The target is AraC family regulatory helix-turn-helix protein 38 from an unclassified Pseudomonas, possibly just one domain of it.

Target sequence: MKLLFDELDLAPLHAMQLPEPNHPRLVQACRLLIESPHLELLKCALLLAVNPKTLRRWFIDDTGMTFGKWRRQAGLQLALEYLARGDSVLDVALATGYANHSAFSAMFCTRLCVSPLEFVMARRR

Starting nanobody (VHH), numbered sequentially along the chain: QVQLQESGGGLVQAGGSLRLSCAVSGISISRAIMYWYRQAPGKQRELVAIIASDGLTGYADSAKGRFTISRDNTKNTVYLQMDNLKPEDTAVYYCNALRAFPDYWGQGTQVTVSS

All structures and binding effects described here are computed, and none has been measured.

## Round 1: T57L

T57L, in the binder's CDR2, ranks worse than the starting design, which serves as the reference. The replacement trades a small hydroxyl-bearing side chain for a larger hydrophobic one. Neither design is placed on the target with confidence, so there are no reliable contacts to explain the difference.

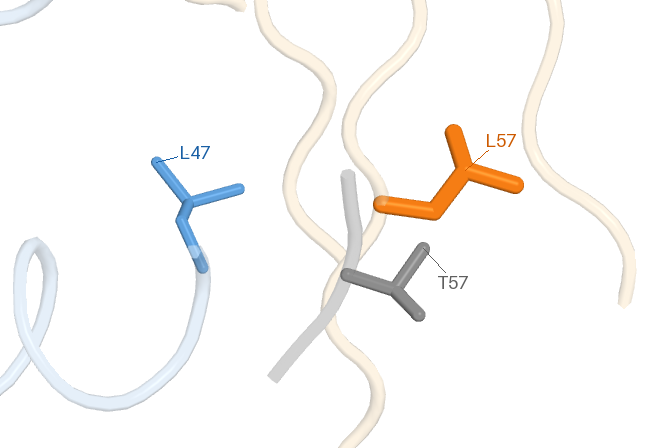
T57L near target Leu47, with the old side chain in gray, the new one in orange and target residues in blue. Each close-up shows one of several predicted models, with close polar atoms joined by dashes; the text counts only contacts that most of the models share.

## Round 2: Y59P+L98Y

With Y59P in CDR2 and L98Y in CDR3, predicted affinity falls. Proline restricts the backbone and removes an amide hydrogen, while tyrosine needs more room than leucine. Either could be costly, but the binding mode is uncertain before and after, and both replacements are dropped.

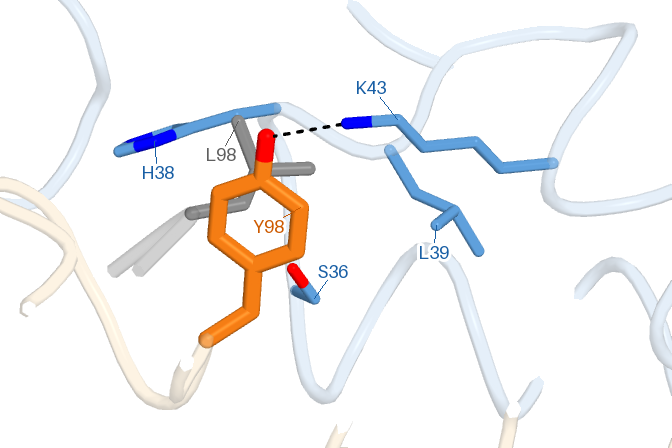
L98Y with target Ser36, His38, Leu39 and Lys43.

## Round 3: I50D+R99I

The pair I50D+R99I ranks worse than the reference. It puts a carboxylate at a hydrophobic CDR2 position and removes a positive charge from CDR3, making the binder more negative overall. No dependable pose emerges to show which change matters, so binder Ile50 and Arg99 stay.

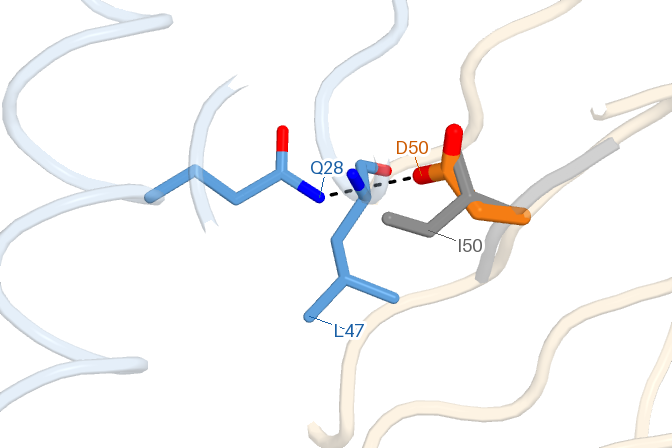
I50D with target Gln28 and Leu47, the old binder overlaid on the new pose.

## Round 4: T57I

Predicted affinity falls with T57I. Isoleucine keeps the beta branching of threonine, which strands generally favor, but lacks its hydroxyl. Both hydrophobic replacements at this CDR2 position have now lost ground, hinting that threonine's polarity or smaller size is useful, though the docking is too uncertain to say.

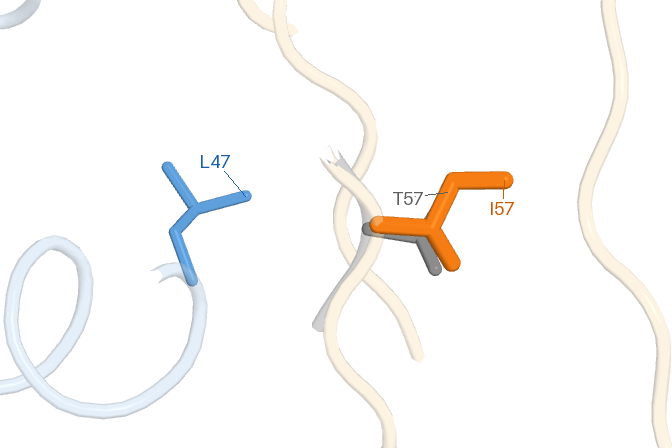
T57I beside target Leu47.

## Round 5: I51V+S53K

Combining I51V and S53K in CDR2 gives a design that ranks worse. Valine trims a carbon from a position that usually faces the nanobody core, and lysine adds a long, positive side chain. The complex remains poorly defined, leaving the cause open and the reference unchanged.

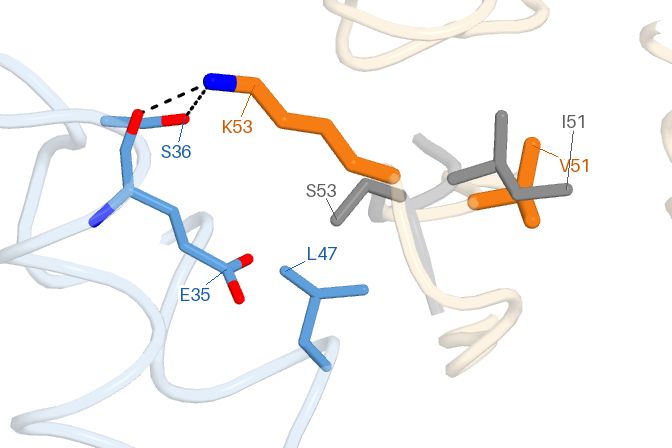
I51V+S53K with target Glu35, Ser36 and Leu47.

## Round 6: L56Q

L56Q lowers predicted affinity. Glutamine offers CDR2 an amide for hydrogen bonding in place of leucine's nonpolar tip, an exchange that generally pays only when a partner is within reach. No such partner can be identified without a trustworthy pose, and binder Leu56 is kept.

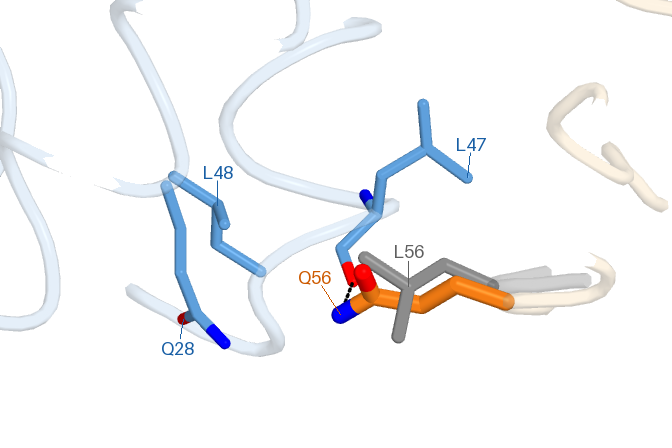
L56Q with target Gln28, Leu47 and Leu48.

## Round 7: S53D+L56F

The CDR2 double replacement S53D+L56F ranks worse. Binder position 53 takes a negative charge this time, and position 56 an aromatic ring. Both charges have now appeared at 53 in lower-ranking designs, but always with a second replacement and an unsettled pose, so serine's own contribution is unknown.

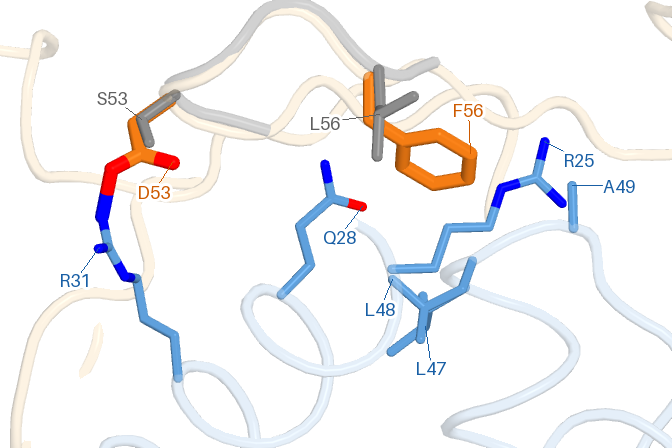
S53D+L56F with target Arg25, Gln28, Arg31 and Leu47, the old binder superimposed on the new pose.

## Round 8: Y35D+A52E

Predicted affinity drops with Y35D in CDR1 and A52E in CDR2. The two carboxylates sit on neighboring strands of the binder, where they might repel each other or be expensive to strip of water. That is a chemical guess, since the model gives no reliable interface. Neither is carried forward.

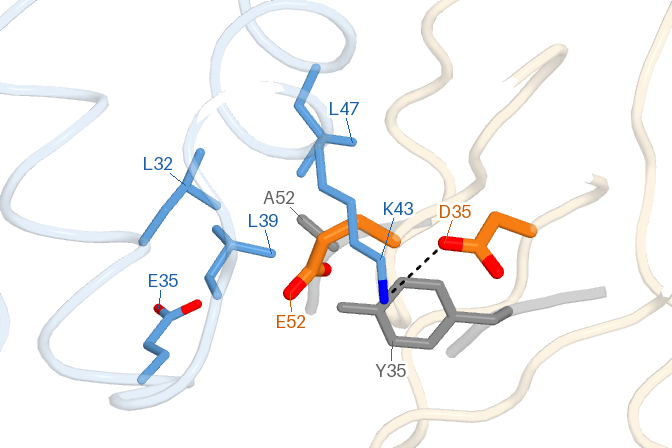
Y35D+A52E with target Leu32, Glu35, Leu39, Lys43 and Leu47.

## Round 9: L56F

On its own, L56F ranks worse than the reference, so the aspartate of round 7 is not needed for a loss. Binder Leu56 has now fared better than both a polar and an aromatic alternative. The docking is still ambiguous and offers no reason why.

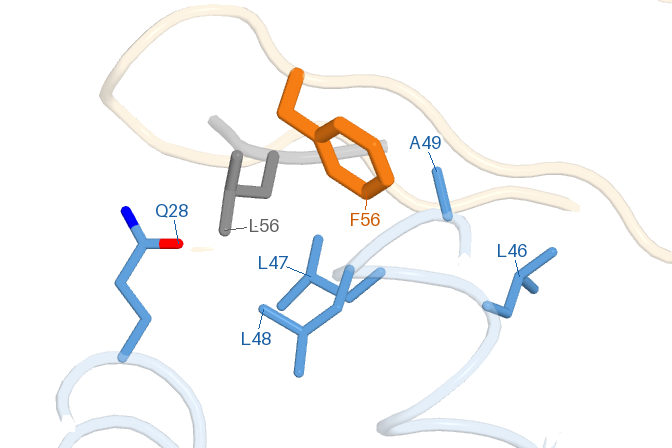
L56F with target Gln28, Leu46, Leu47 and Leu48.

## Round 10: G58F+L98G

G58F+L98G brings predicted affinity down. A bulky ring appears where CDR2 had no side chain, while CDR3 loses a side chain and gains backbone freedom. Crowding at one site or looseness at the other is plausible, but with no settled pose neither can be checked. The reference stands.

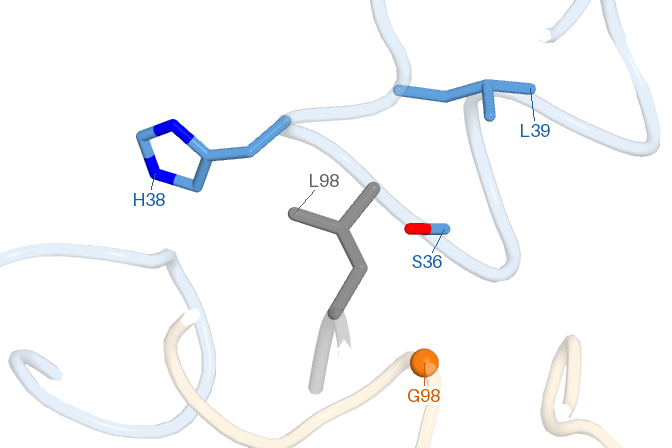
L98G with target Ser36, His38 and Leu39.

## Round 11: R31A+S53N

With R31A in CDR1 and S53N in CDR2, the design ranks worse. The first removes a long, charged side chain, and the second is a fairly mild polar exchange. The binder's placement stays doubtful, so the loss cannot be assigned to either, and both are discarded.

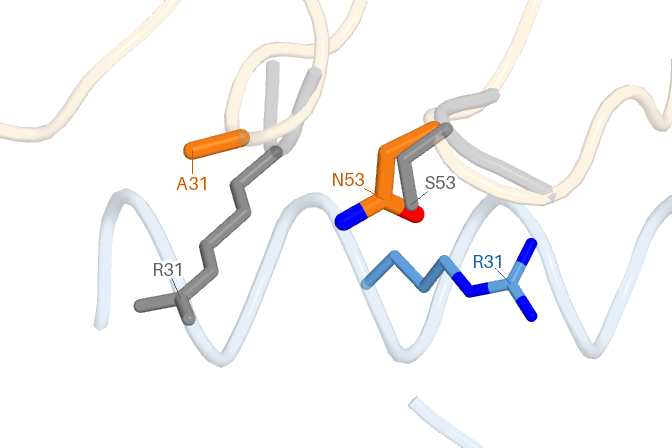
R31A+S53N with target Arg31, the old binder overlaid on the new pose.

## Round 12: S53R+P102V

Predicted affinity falls for S53R+P102V. Arginine adds reach and positive charge to CDR2, and valine frees the CDR3 backbone from proline's ring. No credible binding mode results, so contacts cannot account for the drop, and the starting design remains the reference.

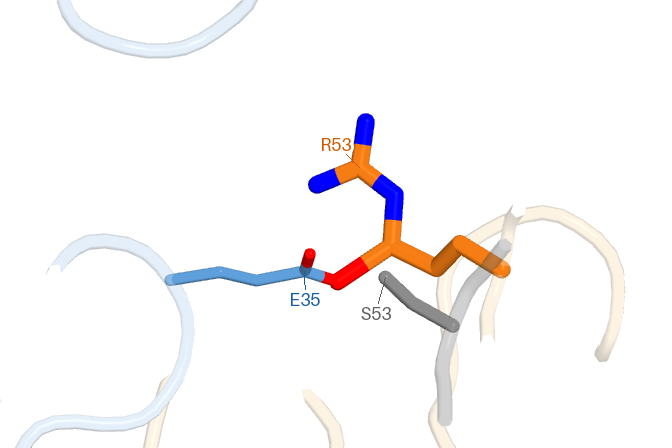
S53R with target Glu35.

## Round 13: I33T

I33T, in CDR1, ranks worse. Threonine keeps the branched shape but is smaller and more polar, so the result would fit a need for hydrophobic surface here. That is a tentative inference, as neither version docks convincingly. Binder Ile33 is retained.

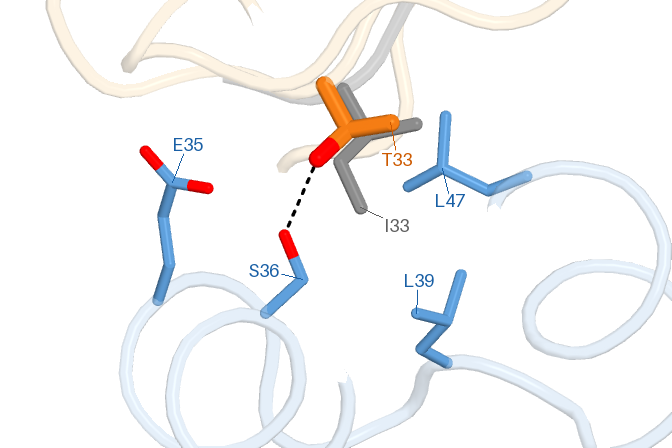
I33T with target Glu35, Ser36, Leu39 and Leu47.

## Round 14: Y35Q

Predicted affinity rises sharply with Y35Q, and this design becomes the reference. With tyrosine at this CDR1 position, the binder has no well-defined place on the target. With glutamine it does: binder Gln35 hydrogen-bonds to target Lys43, a helix residue, and also lies against it.

The chemistry suits a lysine, whose ammonium group can donate a hydrogen bond to an amide oxygen while its carbon chain offers a packing surface. Glutamine is slimmer and more flexible than tyrosine, which may let the two proteins settle together. The aspartate of round 8 might also seem a natural partner for lysine, but it is shorter and came with A52E, so that round cannot tell us how it would do alone.

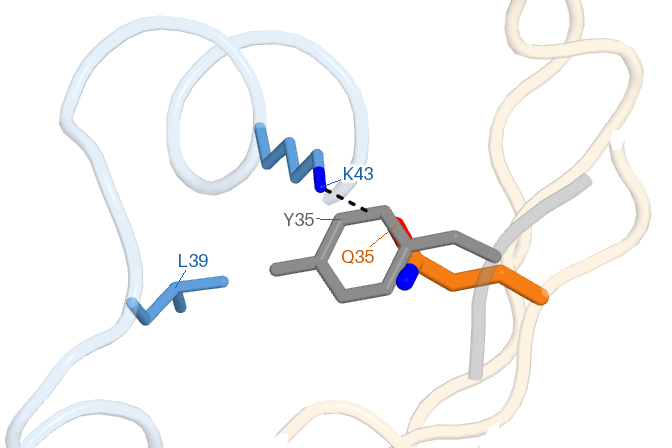
Y35Q with target Leu39 and Lys43.

## Round 15: F101L+P102Y

The CDR3 pair F101L+P102Y ranks better and is carried forward as the reference. Beforehand, binder Phe101 rests on target Gly97, Tyr98 and Ala99, and binder Pro102 only grazes target Leu94. Afterward the pose shifts. Binder Leu101 sits among the target's helical residues Leu78, Ala79, Tyr82, Val92 and Ala95, with a backbone hydrogen bond to target His38. Binder Tyr102 lies against target Tyr82 and Ala95 and hydrogen-bonds to Asp87 in a target loop.

The shift reaches other positions. Binder Ala100 exchanges its backbone hydrogen bond to target His38 for a main-chain pairing with target Glu35 and gains contact with target Tyr82, while binder Ile50 loses target Leu46.

Leucine plausibly fits this largely nonpolar patch better than a rigid ring, and tyrosine supplies both packing surface and a hydroxyl that proline lacks. The replacements arrive together and the binder moves, so the credit belongs to the pair.

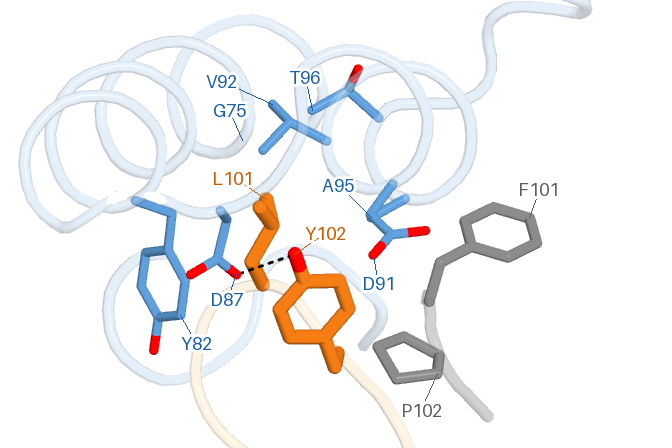
F101L+P102Y with target Gly75, Tyr82, Asp87, Val92 and Ala95, the old binder superimposed on the new pose.

## Round 16: A52D+G58A

A52D+G58A, both in CDR2, ranks far worse, and neither replacement is kept. In the reference, binder Ala52 packs against target Leu47, whereas Asp52 meets target Leu32 instead. Binder Gly58 only brushes target Leu46 and Leu47, while Ala58 makes fuller contact with both, and binder Leu56 also picks up target Leu47.

Those gains come with losses elsewhere: binder Gln35 no longer hydrogen-bonds to target Lys43, and binder Leu101 loses target Ala79. A carboxylate against leucine gives up water without gaining a polar partner, a likely penalty, although the new methyl at 58 could also push the surfaces out of register. Extra local contact is evidently no guarantee of a better interface.

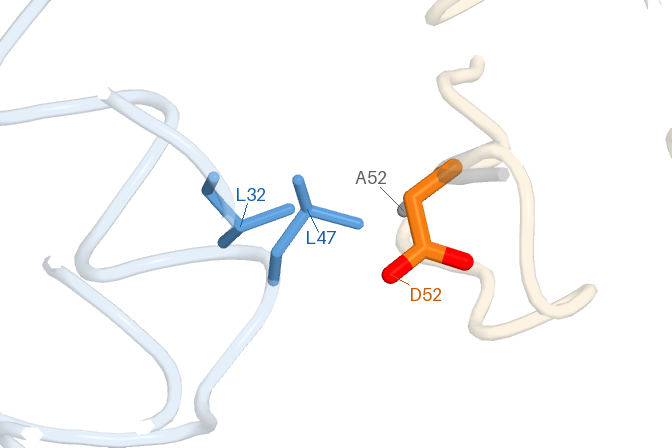
A52D with target Leu32 and Leu47.

## Round 17: A100G

A100G raises predicted affinity and gives a new reference. Binder Ala100, in CDR3, has a main-chain hydrogen bond with target Glu35 and packs against target Tyr82. Gly100 keeps the bond and gives up the packing, while neighboring binder Leu101 gains a backbone hydrogen bond to that same Tyr82.

Removing the methyl probably makes room, or permits a backbone conformation that alanine disfavors, letting the loop meet Tyr82 more favorably. Because this is a single replacement, the gain can be attributed to glycine.

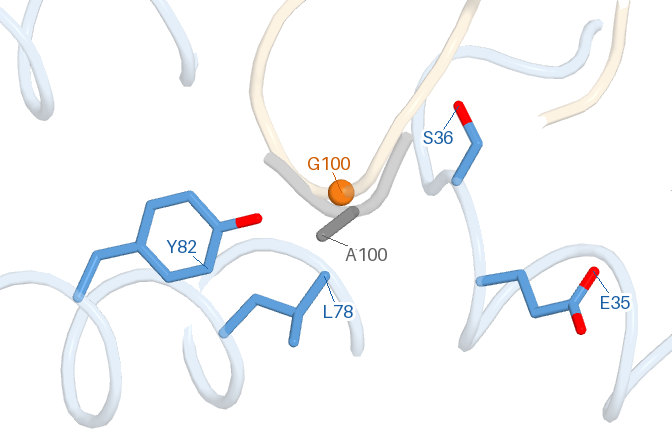
A100G with target Glu35, Ser36, Leu78 and Tyr82.

## Round 18: R99S

R99S leaves predicted affinity essentially unchanged, so the reference keeps its arginine. Binder Arg99, in CDR3, makes only glancing contact with target Glu35, Ser36 and Tyr82, and Ser99 similarly skims Glu35 and Tyr82. Despite the nearby glutamate, the arginine shows no salt bridge. Its length and charge appear to contribute little in this pose.

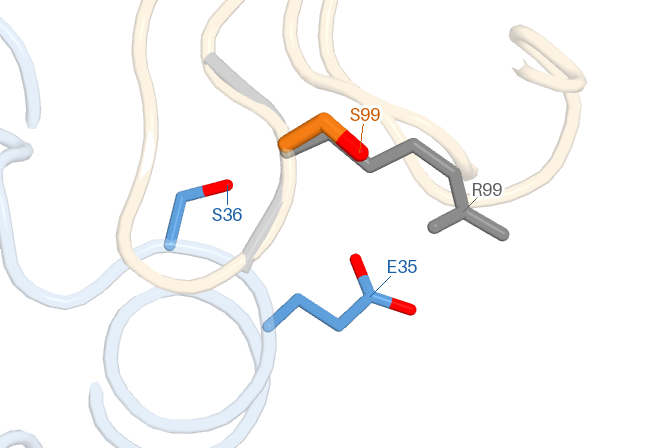
R99S with target Glu35 and Ser36.

## Round 19: A52R

Predicted affinity falls steeply with A52R, and the replacement is rejected. Binder Ala52 contacts target Leu47, and Arg52 keeps that contact while extending to target Leu32. Meanwhile, binder Gln35 and Ile50 both lose their packing against target Lys43.

The likely problem is a large, charged side chain wedged against leucines, disturbing the fit around the lysine. Aspartate and glutamate at this CDR2 position also appear in lower-ranking designs, though only arginine is tested alone. All three results are consistent with a preference for something small and nonpolar.

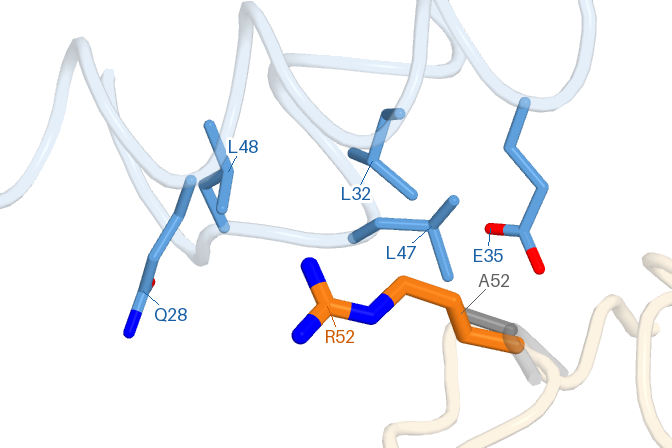
A52R with target Gln28, Leu32, Glu35, Leu47 and Leu48.

## What the predictions favor

The best design overall is the round 17 reference, carrying Y35Q+A100G+F101L+P102Y. It ranks far better than the start and has a confidently predicted interface.

Final sequence: QVQLQESGGGLVQAGGSLRLSCAVSGISISRAIMQWYRQAPGKQRELVAIIASDGLTGYADSAKGRFTISRDNTKNTVYLQMDNLKPEDTAVYYCNALRGLYDYWGQGTQVTVSS

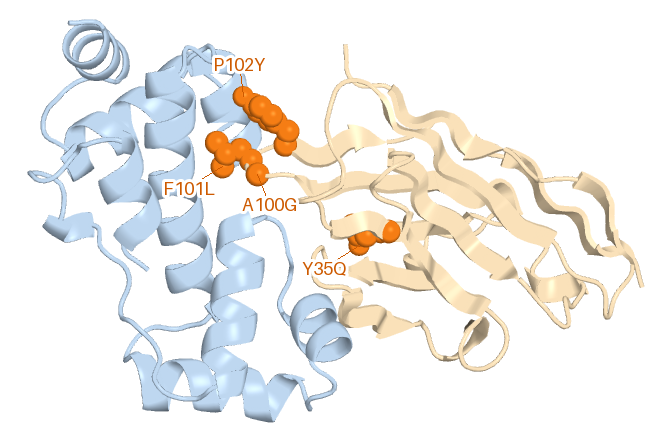
The whole final complex, with the target in pale blue, the binder in pale orange and the side chains that differ from the start as orange spheres.

One side of the modelled interface centers on target Lys43. The predictions favor glutamine over tyrosine at binder position 35, where it both hydrogen-bonds to the lysine and packs against it. In the binder's framework, Tyr37 adds another hydrogen bond to Lys43 and Leu47 adds packing, though neither position is varied here. Both large losses in predicted affinity coincide with weakened contacts to this lysine.

The nearby target leucines are met by nonpolar side chains. Binder Ile33 covers target Leu39, binder Ile50 spans target Lys43 and Leu47, and binder Ala52 rests on target Leu47. Binder Ser53 supplies a hydrogen bond to target Glu35. The evidence for a small, uncharged residue at 52 is the firmest, since positions 33, 50 and 53 are varied only before a reliable pose exists.

The other side belongs to CDR3. Glycine is favored at binder position 100, pairing its backbone with that of target Glu35. Binder Leu101 nestles against target Gly75, Leu78, Ala79, Tyr82 and Thr96, with backbone hydrogen bonds to target His38 and Tyr82. Binder Tyr102 covers target Tyr82 and Ala95 and hydrogen-bonds to target Asp87. This aliphatic and aromatic combination is supported as a pair, while position 99 accepts arginine or serine about equally.

The predictions therefore favor a slim hydrogen-bonding partner for target Lys43, compact nonpolar surfaces against the target leucines, and a CDR3 that combines hydrophobic packing with backbone hydrogen bonds around target Tyr82. They argue against charge or bulk at binder position 52, even a methyl at position 100, and any added contact that comes at the expense of the fit around target Lys43.